Target, a molybdate transport system regulatory protein from Seleniivibrio (possibly just one domain of it): MNVLEAKILHYRTSGQIIICELDTFGENATAVLLDSPSELKYIFEGNTVNMLFKETEVIIATGEIGQLSLNNRFPARITAMEKGEIFTSLALDFGTGIESVITTKSVERLGLAVGTEVTALIKANEIAIGRRD

Starting design, an 89-residue minibinder: SRASDVEIFYKLLKDHFPDQYERLSKVSDAKIDGLFSAALDNKNSPEAEQRRALREGLEHVFEEAPLSPAEQEKVARIVVDLLVLFLNQ

Folding the sequences together gives this model.
């Protein structure tokens, strides 16, 4: 589980949906929360929260990215790799550390190595919000 | 290495199944290796064959994990979907 400190810049609601705009380590992020009325207790402008997303929900792109529907794009550098036969775990740095788990075949196809500059892509609806307390 | 696959797989199990993880973590590496062998042996198979082979491999995993039938089905759905996704990227 990736856990990132973030500051809520703005939020709005539409029925059971909460849409948050956040600042995390100088990057703008968007989280879309479905059916989460209890989270409104700590979702307000200026509050510091945790962004939560799984390692498998972090997509890796190299080179120039075309037009995508994804909201979250974090330019990052690979700092470590743990390579299996099926899975590879990547440590990424964009001012803070996050992890991505992708196929080893994708690592080879993309030519990924420690030091490679990449873009980390995460769907807004795959980010959860948690209290920092 | 296959040891790395096992280590990453347990991380993913912990993320997706925090309530069942302690019981799942007790499964022998041999049963987990058997599951990955089923995955790799079927990497070029049709998706339906992949899903069937993976569910059979998970039955052997569940022999060592004290999960209810409902918990087993919840784990199997997600693990099969993840492994099929990883095989076909």
């Amino acid at each position: 589980m990736n856990v990132l400190e973030a500051k809520i810049l703005h939020y709005r609601t539409s029925g059971q949906i909460i849409i948050c705009e956040l600042d995390t380590f100088g990057e703008n992020a968007t989280a879309v929360l479905l059916d989460s009325p209890s989270e409104l207790k700590y979702i307000f402008e200026g509050n510091t929260v945790n962004m939560l997303f799984k390692e498998t929900e972090v997509i890796i792109a190299t080179g120039e990215i075309g037009q995508l529907s994804l909201n979250n794009r974090f330019p990052a550098r690979i700092t470590a790799m743990e390579k299996g036969e099926i899975f590879t775990s990547l440590a990424l740095d964009f001012g803070t550390g996050i992890e991505s788990v992708i196929t080893t075949k994708s690592v080879e196809r993309l030519g990924l190595a420690v030091g490679t500059e990449v873009t980390a892509l995460i769907k807004a609806n795959e980010i959860a919000i948690g209290r920092r307390d | 290495s296959r040891a790395s696959d096992v280590e990453i797989f347990y991380k993913l199990l912990k993320d997706h199944f925090p309530d069942q993880y302690e019981r799942l973590s007790k499964v022998s590496d041999a049963k987990i290796d058997g599951l990955f062998s089923a995955a790799l042996d079927n990497k070029n198979s049709p998706e339906a064959e992949q899903r069937r082979a993976l569910r059979e491999g998970l039955e052997h995993v569940f022999e060592e994990a004290p999960l209810s039938p409902a918990e087993q089905e919840k784990v199997a759905r997600i693990v099969v979907d993840l492994l099929v996704l990883f095989l076909n990227q």

The site centres on the target's G84-E85-I86 loop and the neighbouring strand residues F87 and V101. This largely hydrophobic patch has a polar rim that includes K54, E55, T56, E82, E99 and T103. The binder covers it with helices 1, 3 and 5.

Nothing here is measured in a lab: the structures are predicted, and each effect is called from a computed assessment of the interface. Each step is compared with the reference, meaning the best design so far, which to begin with is the starting design.

With F36Y, the predicted interface is likely worse than that of the reference. Binder F36, in helix 3, rests against target I86 and F87. The tyrosine variant cannot be placed with confidence, so I can only infer that a hydroxyl is unwelcome against these nonpolar side chains. F36 stays.

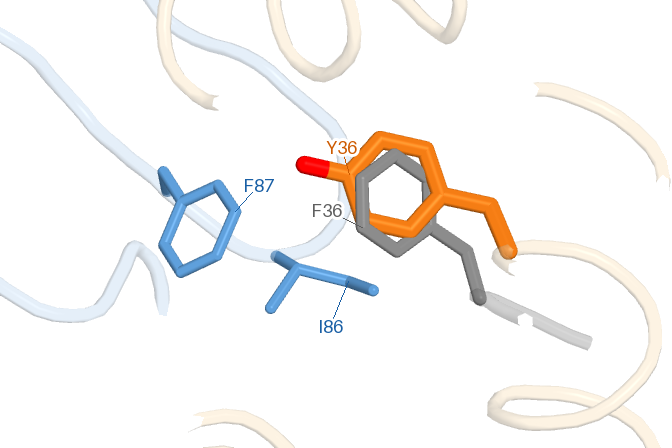
F36Y beside target I86 and F87, with the old side chain in gray, the new one in orange and target residues in blue. Each close-up shows one of several predicted models, with close polar atoms joined by dashes; only those that persist from model to model count as bonds in the text.

I8V, in helix 1, is predicted to disfavor binding. Isoleucine spans target F87, T88, S89 and V101, whereas valine, one carbon shorter, reaches only F87 and V101. Binder F9, L12 and H16 also lose packing, although binder Q89 gains a hydrogen bond to target T103. The extra carbon probably helps seat the helix, and I8 is kept.

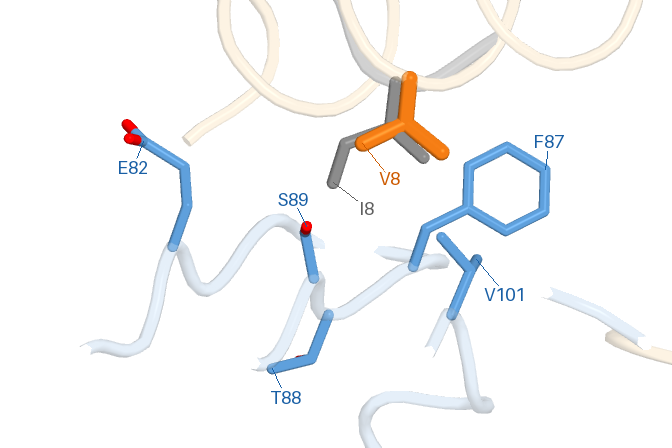
I8V with target F87, T88, S89 and V101.

Given H16W, the binder is expected to perform like the reference. Both rings lie against target K54 at the rim, and binder D5 loses its packing with target F87. The larger indole finds no new partner, which may be why it adds nothing. Histidine stays.

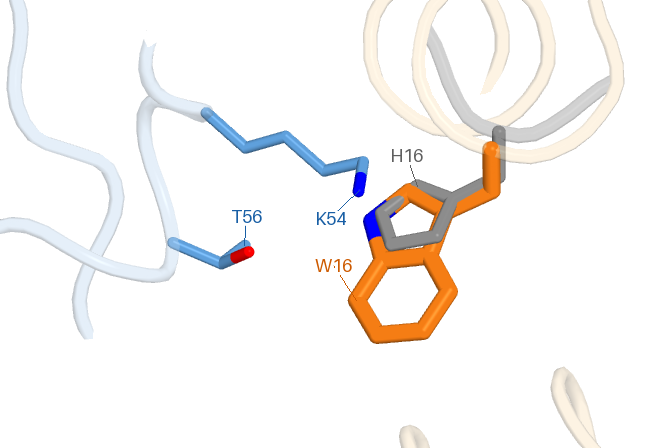
H16W near target K54 and T56.

For L12K, the computed interface is likely far worse than the reference's. Binder L12 projects from helix 1 onto target T56, F87 and V101. No reliable bound arrangement emerges for lysine, presumably because its charge would be buried without a partner. The replacement is dropped.

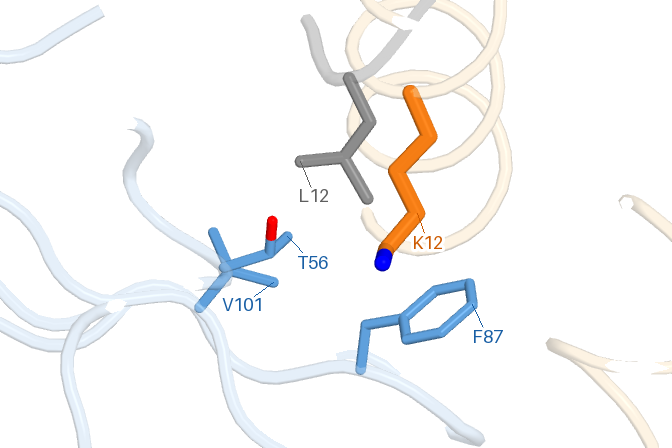
L12K with target T56, F87 and V101.

Together, D5M and D15S in helix 1 strongly disfavor predicted binding. Binder D5 hydrogen-bonds to the backbone of target E85, I86 and F87, while binder D15 bonds to the backbone of target M1. Methionine cannot stand in for a carboxylate in such a network, but with paired replacements and no trustworthy complex, the blame is unassigned. Neither is kept.

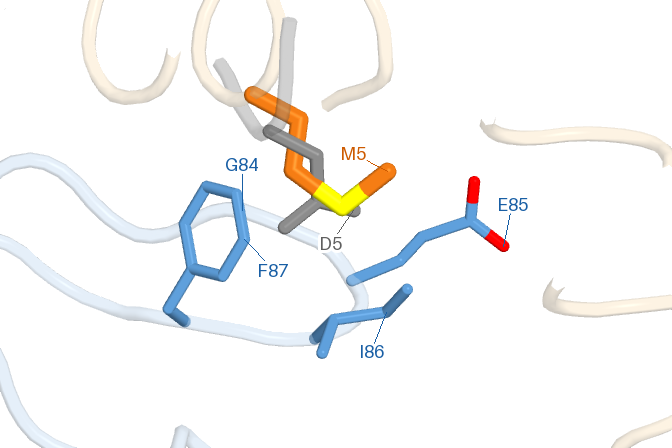
D5M beside target G84, E85, I86 and F87.

Carrying S4N and I8Y, the binder is predicted to underperform the reference by a wide margin. Binder S4 touches target E82, and I8 fits against the strands around target F87 and V101. Tyrosine may be too bulky there, though the variant's placement is uncertain and S4N could contribute. Both are discarded.

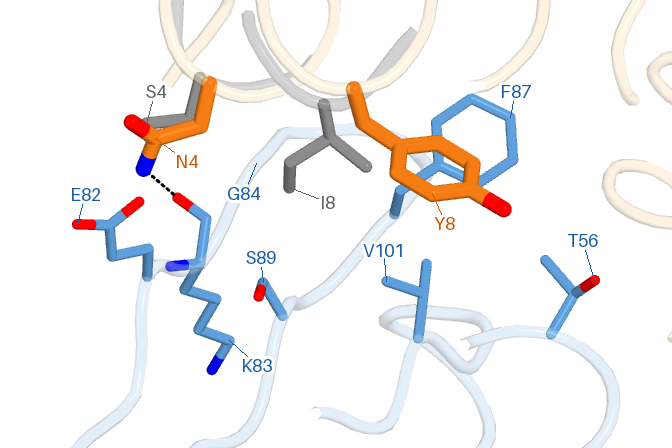
S4N and I8Y with target E82, K83, F87, S89 and V101.

The modelled interface for F86M with Q89I is likely worse than that of the reference. Binder F86, in helix 5, covers target T56, F87, V101, I102 and T103, and the terminal Q89 leans on target T103. There is no dependable structure to inspect, so losing the flat ring, the polar end group or both could be responsible. The reference stands.

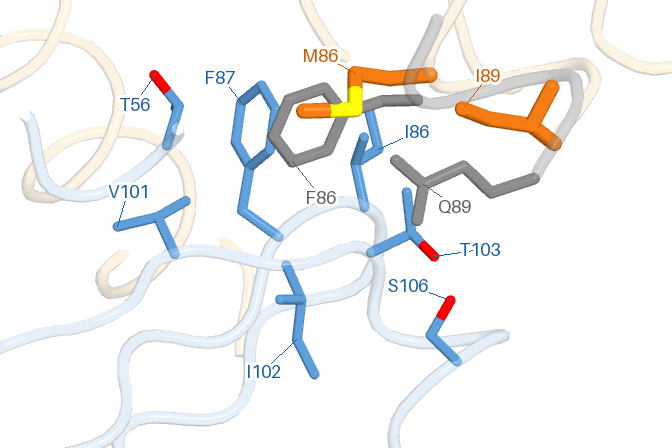
F86M and Q89I with target T56, F87, V101, I102 and T103.

S4Y has a neutral influence on predicted binding. Tyrosine keeps the contact with target E82 and adds target K83, but packing is lost between binder D5 and target F87, and between binder L12 and target V101. The gain and losses may cancel, and serine remains.

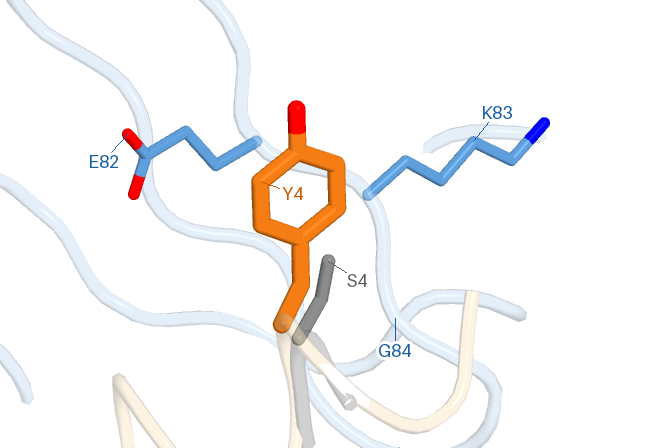
S4Y near target E82, K83 and G84.

With D5N and D15L, the binder is expected to fall far short of the reference. Both aspartates hydrogen-bond to target backbone, D5 at E85 through F87 and D15 at M1. Asparagine alters that bonding chemistry and a leucine side chain cannot offer it, but the complex is too uncertain to show which matters. Neither carries forward.

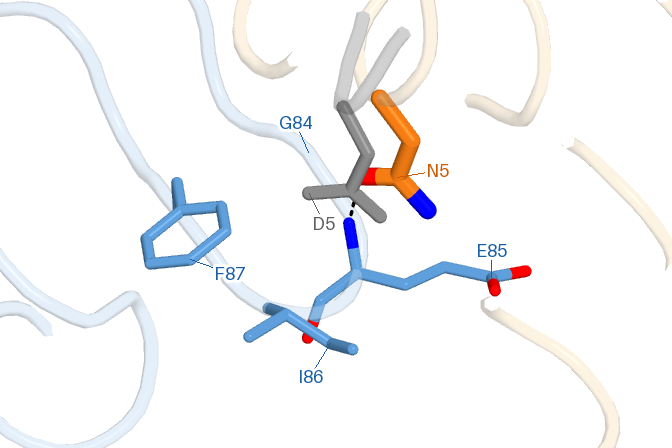
D5N beside target G84, E85, I86 and F87.

For F36L, the predicted interface is likely better than the reference's. Phenylalanine touches target I86 and F87, while leucine here touches only I86, so the contacts do not explain the gain. Considering tyrosine too, my guess is that a compact nonpolar side chain fits more easily beside the loop. L36 joins the reference.

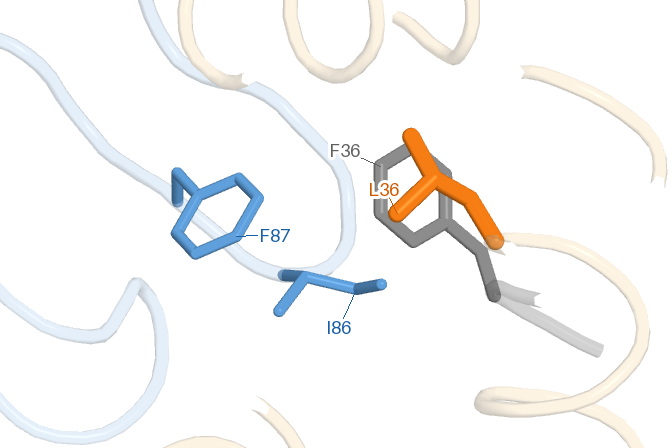
F36L with target I86 and F87.

D5N on its own is predicted to disfavor binding strongly. Asparagine still bonds to the backbone of target I86 and F87, but loses the bond to E85 and the packing with F87. The salt bridge from binder R2 to target E85 also goes. A carboxylate can accept hydrogen bonds from backbone NH groups through both oxygens, whereas an amide swaps one oxygen for a donor, which probably mismatches this loop. D5 stays.

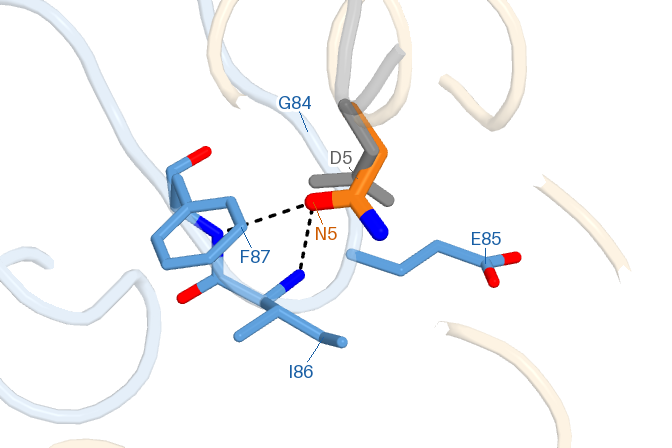
D5N with target residues G84 through F87.

Given Q89D, the binder is computed to outperform the reference. By now its terminal glutamine hydrogen-bonds to target T103 and S106. Aspartate keeps those bonds and adds one from its own backbone to target K105. Extra negative charge may also suit the neighbourhood of that lysine, although no salt bridge appears. D89 is carried forward.

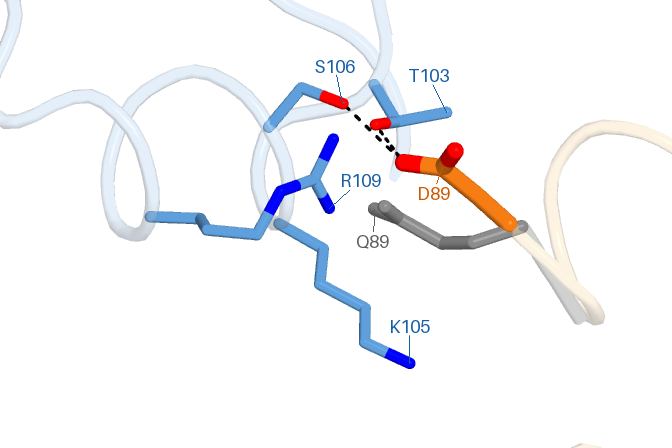
Q89D with target T103, K105, S106 and R109.

With K11R, the modelled interface is likely equal to that of the reference. Either side chain reaches from helix 1 to form a salt bridge with target E99. Arginine trades packing against target E55 for a hydrogen bond to target S89. The shared positive charge seems to be enough, and lysine is retained.

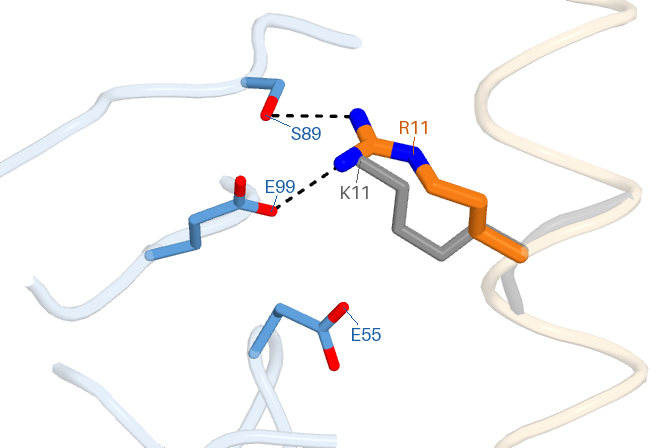
K11R with target E55, S89 and E99.

L12V paired with A39F disfavors predicted binding. Valine keeps target T56 but no longer reaches F87 or V101. In helix 3, the new F39 packs against target I86, which alanine only grazes. Binder L40 and F86 each lose some packing, while K11 gains a hydrogen bond to target S89. I suspect a gap at position 12, but the replacements are not separated, and both are dropped.

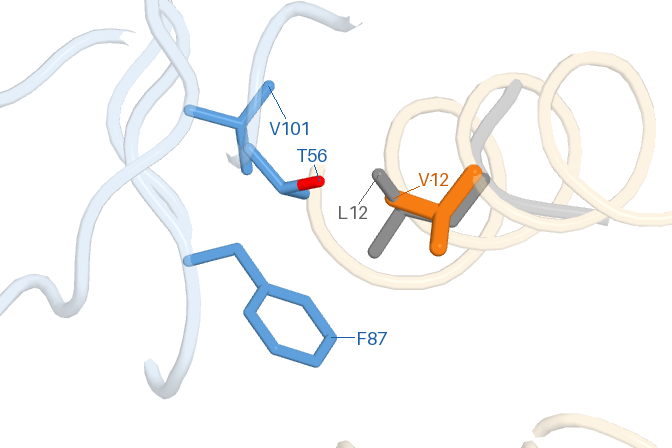
L12V with target T56, F87 and V101.

Carrying R2N and D15S, the binder is predicted to outperform the reference. Serine preserves the bond to target M1's backbone and also hydrogen-bonds to target E55, where aspartate places like charges together. In the binder's N-terminal loop, position 2 exchanges its salt bridge to target E85 for a bond through its own backbone, and S1 loses its backbone bond to target K83. Relief of repulsion is plausible, though the credit belongs to the pair. Both enter the reference.

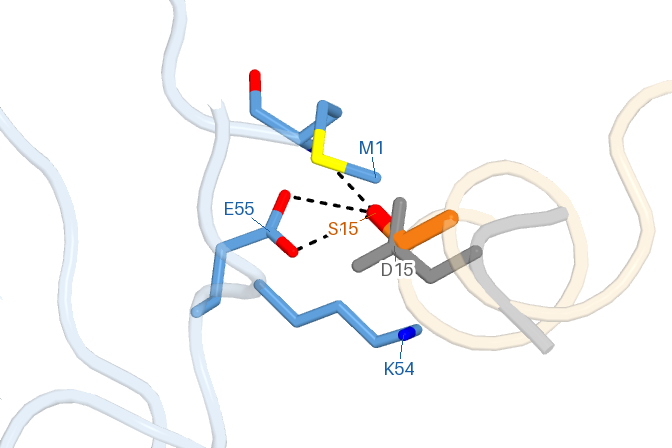
D15S with target M1, K54 and E55.

For E7R with L85A, the computed interface is likely better than the reference's. Binder E7, in helix 1, hardly meets target E82, whereas arginine forms a salt bridge with it. Binder position 85, in helix 5, has no consistent target contact as either leucine or alanine. The charge reversal is the visible explanation, but an indirect effect of alanine cannot be excluded. Both are kept.

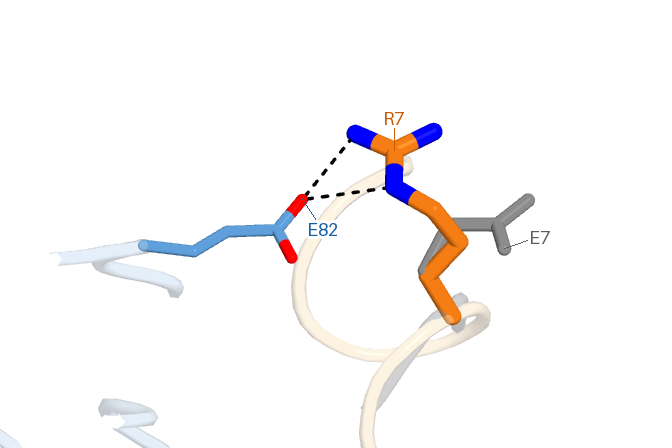
E7R beside target E82.

L36V and F86L together strongly disfavor modelled binding. In the current reference, binder L36 touches target I86 and F87, and valine reaches only I86. Leucine at binder position 86 holds on to target F87 and T103 but gives up T56, I86, V101 and I102. Shrinking both side chains probably leaves the hydrophobic patch poorly covered, though their shares are unknown. The reference is unchanged.

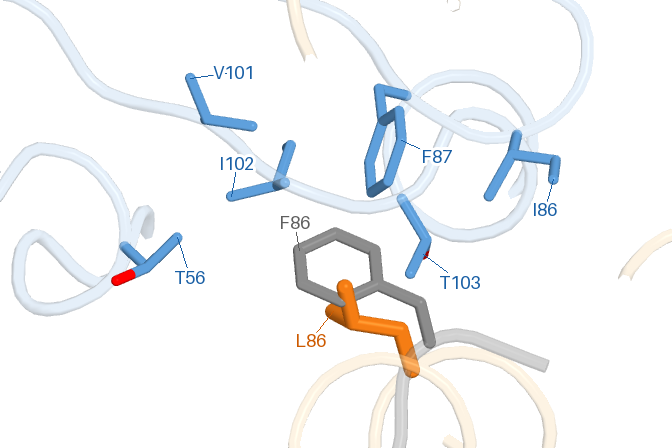
F86L with target T56, I86, F87, V101, I102 and T103.

With D5L, the binder is expected to underperform the reference badly. Leucine still touches target I86 and F87, but the hydrogen bonds to the target backbone vanish. Binder L12 and L83 lose target F87, and binder L36 loses target I86, which binder L87 now touches. As with asparagine, similar size seems no substitute for the carboxylate, so D5 remains.

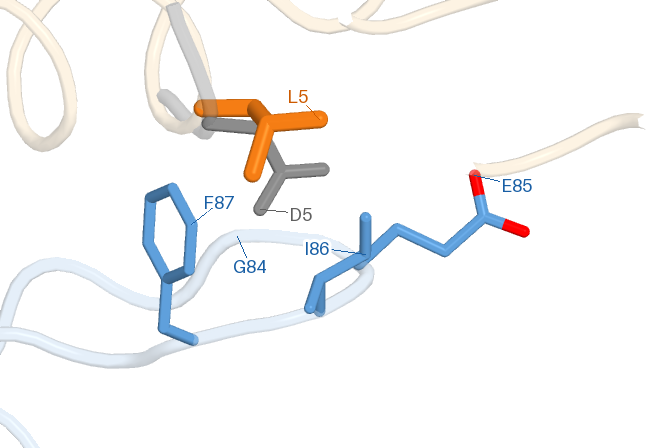
D5L beside target G84, E85, I86 and F87.

The predicted interface for L83M is likely on a par with that of the reference. From helix 5, methionine keeps leucine's contact with target F87 and adds target I86, while binder F86 loses that same I86 contact. Binder S1 also gains a backbone hydrogen bond to target E85. This looks like a redistribution of packing, and leucine stays.

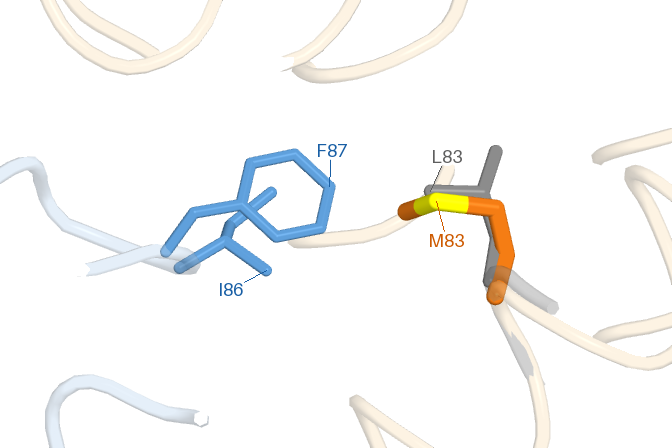
L83M with target I86 and F87.

The best design of the series carries R2N, E7R, D15S, F36L, L85A and Q89D. It ranks far above the start in the predictions, and its interface is modelled with confidence.

Its sequence: SNASDVRIFYKLLKSHFPDQYERLSKVSDAKIDGLLSAALDNKNSPEAEQRRALREGLEHVFEEAPLSPAEQEKVARIVVDLLVAFLND

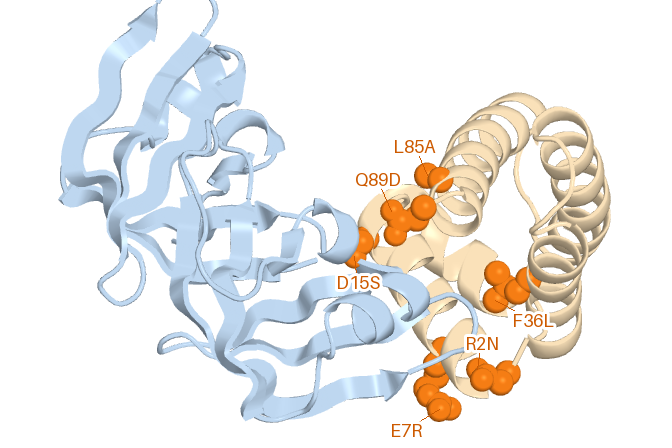
The whole final complex, with the target in pale blue, the binder in pale orange and side chains that differ from the start as orange spheres.

The predictions favor an aspartate at binder position 5, bonded to the backbone of target E85, I86 and F87. Around it, they favor closely fitted hydrophobic cover for target I86, F87 and V101: isoleucine at binder position 8, leucine at 12 and 36, and phenylalanine at 86, although the evidence for that ring comes only from paired replacements. Position 83 takes leucine or methionine.

At the rim, the favored designs complement the target's polar groups. They have arginine at 7 for target E82, lysine or arginine at 11 for target E99, serine at 15 beside target E55, and aspartate at 89 for target T103 and S106. The choices at 7 and 15 each come with a second replacement, so they are less certain. Larger aromatics at 4 and 16 bring no predicted gain. On this computed evidence, avoid replacing D5, even with asparagine, putting a lysine at 12 or a tyrosine at 36, and trimming the side chains at 8, 12 and 86 that cover target F87 and V101.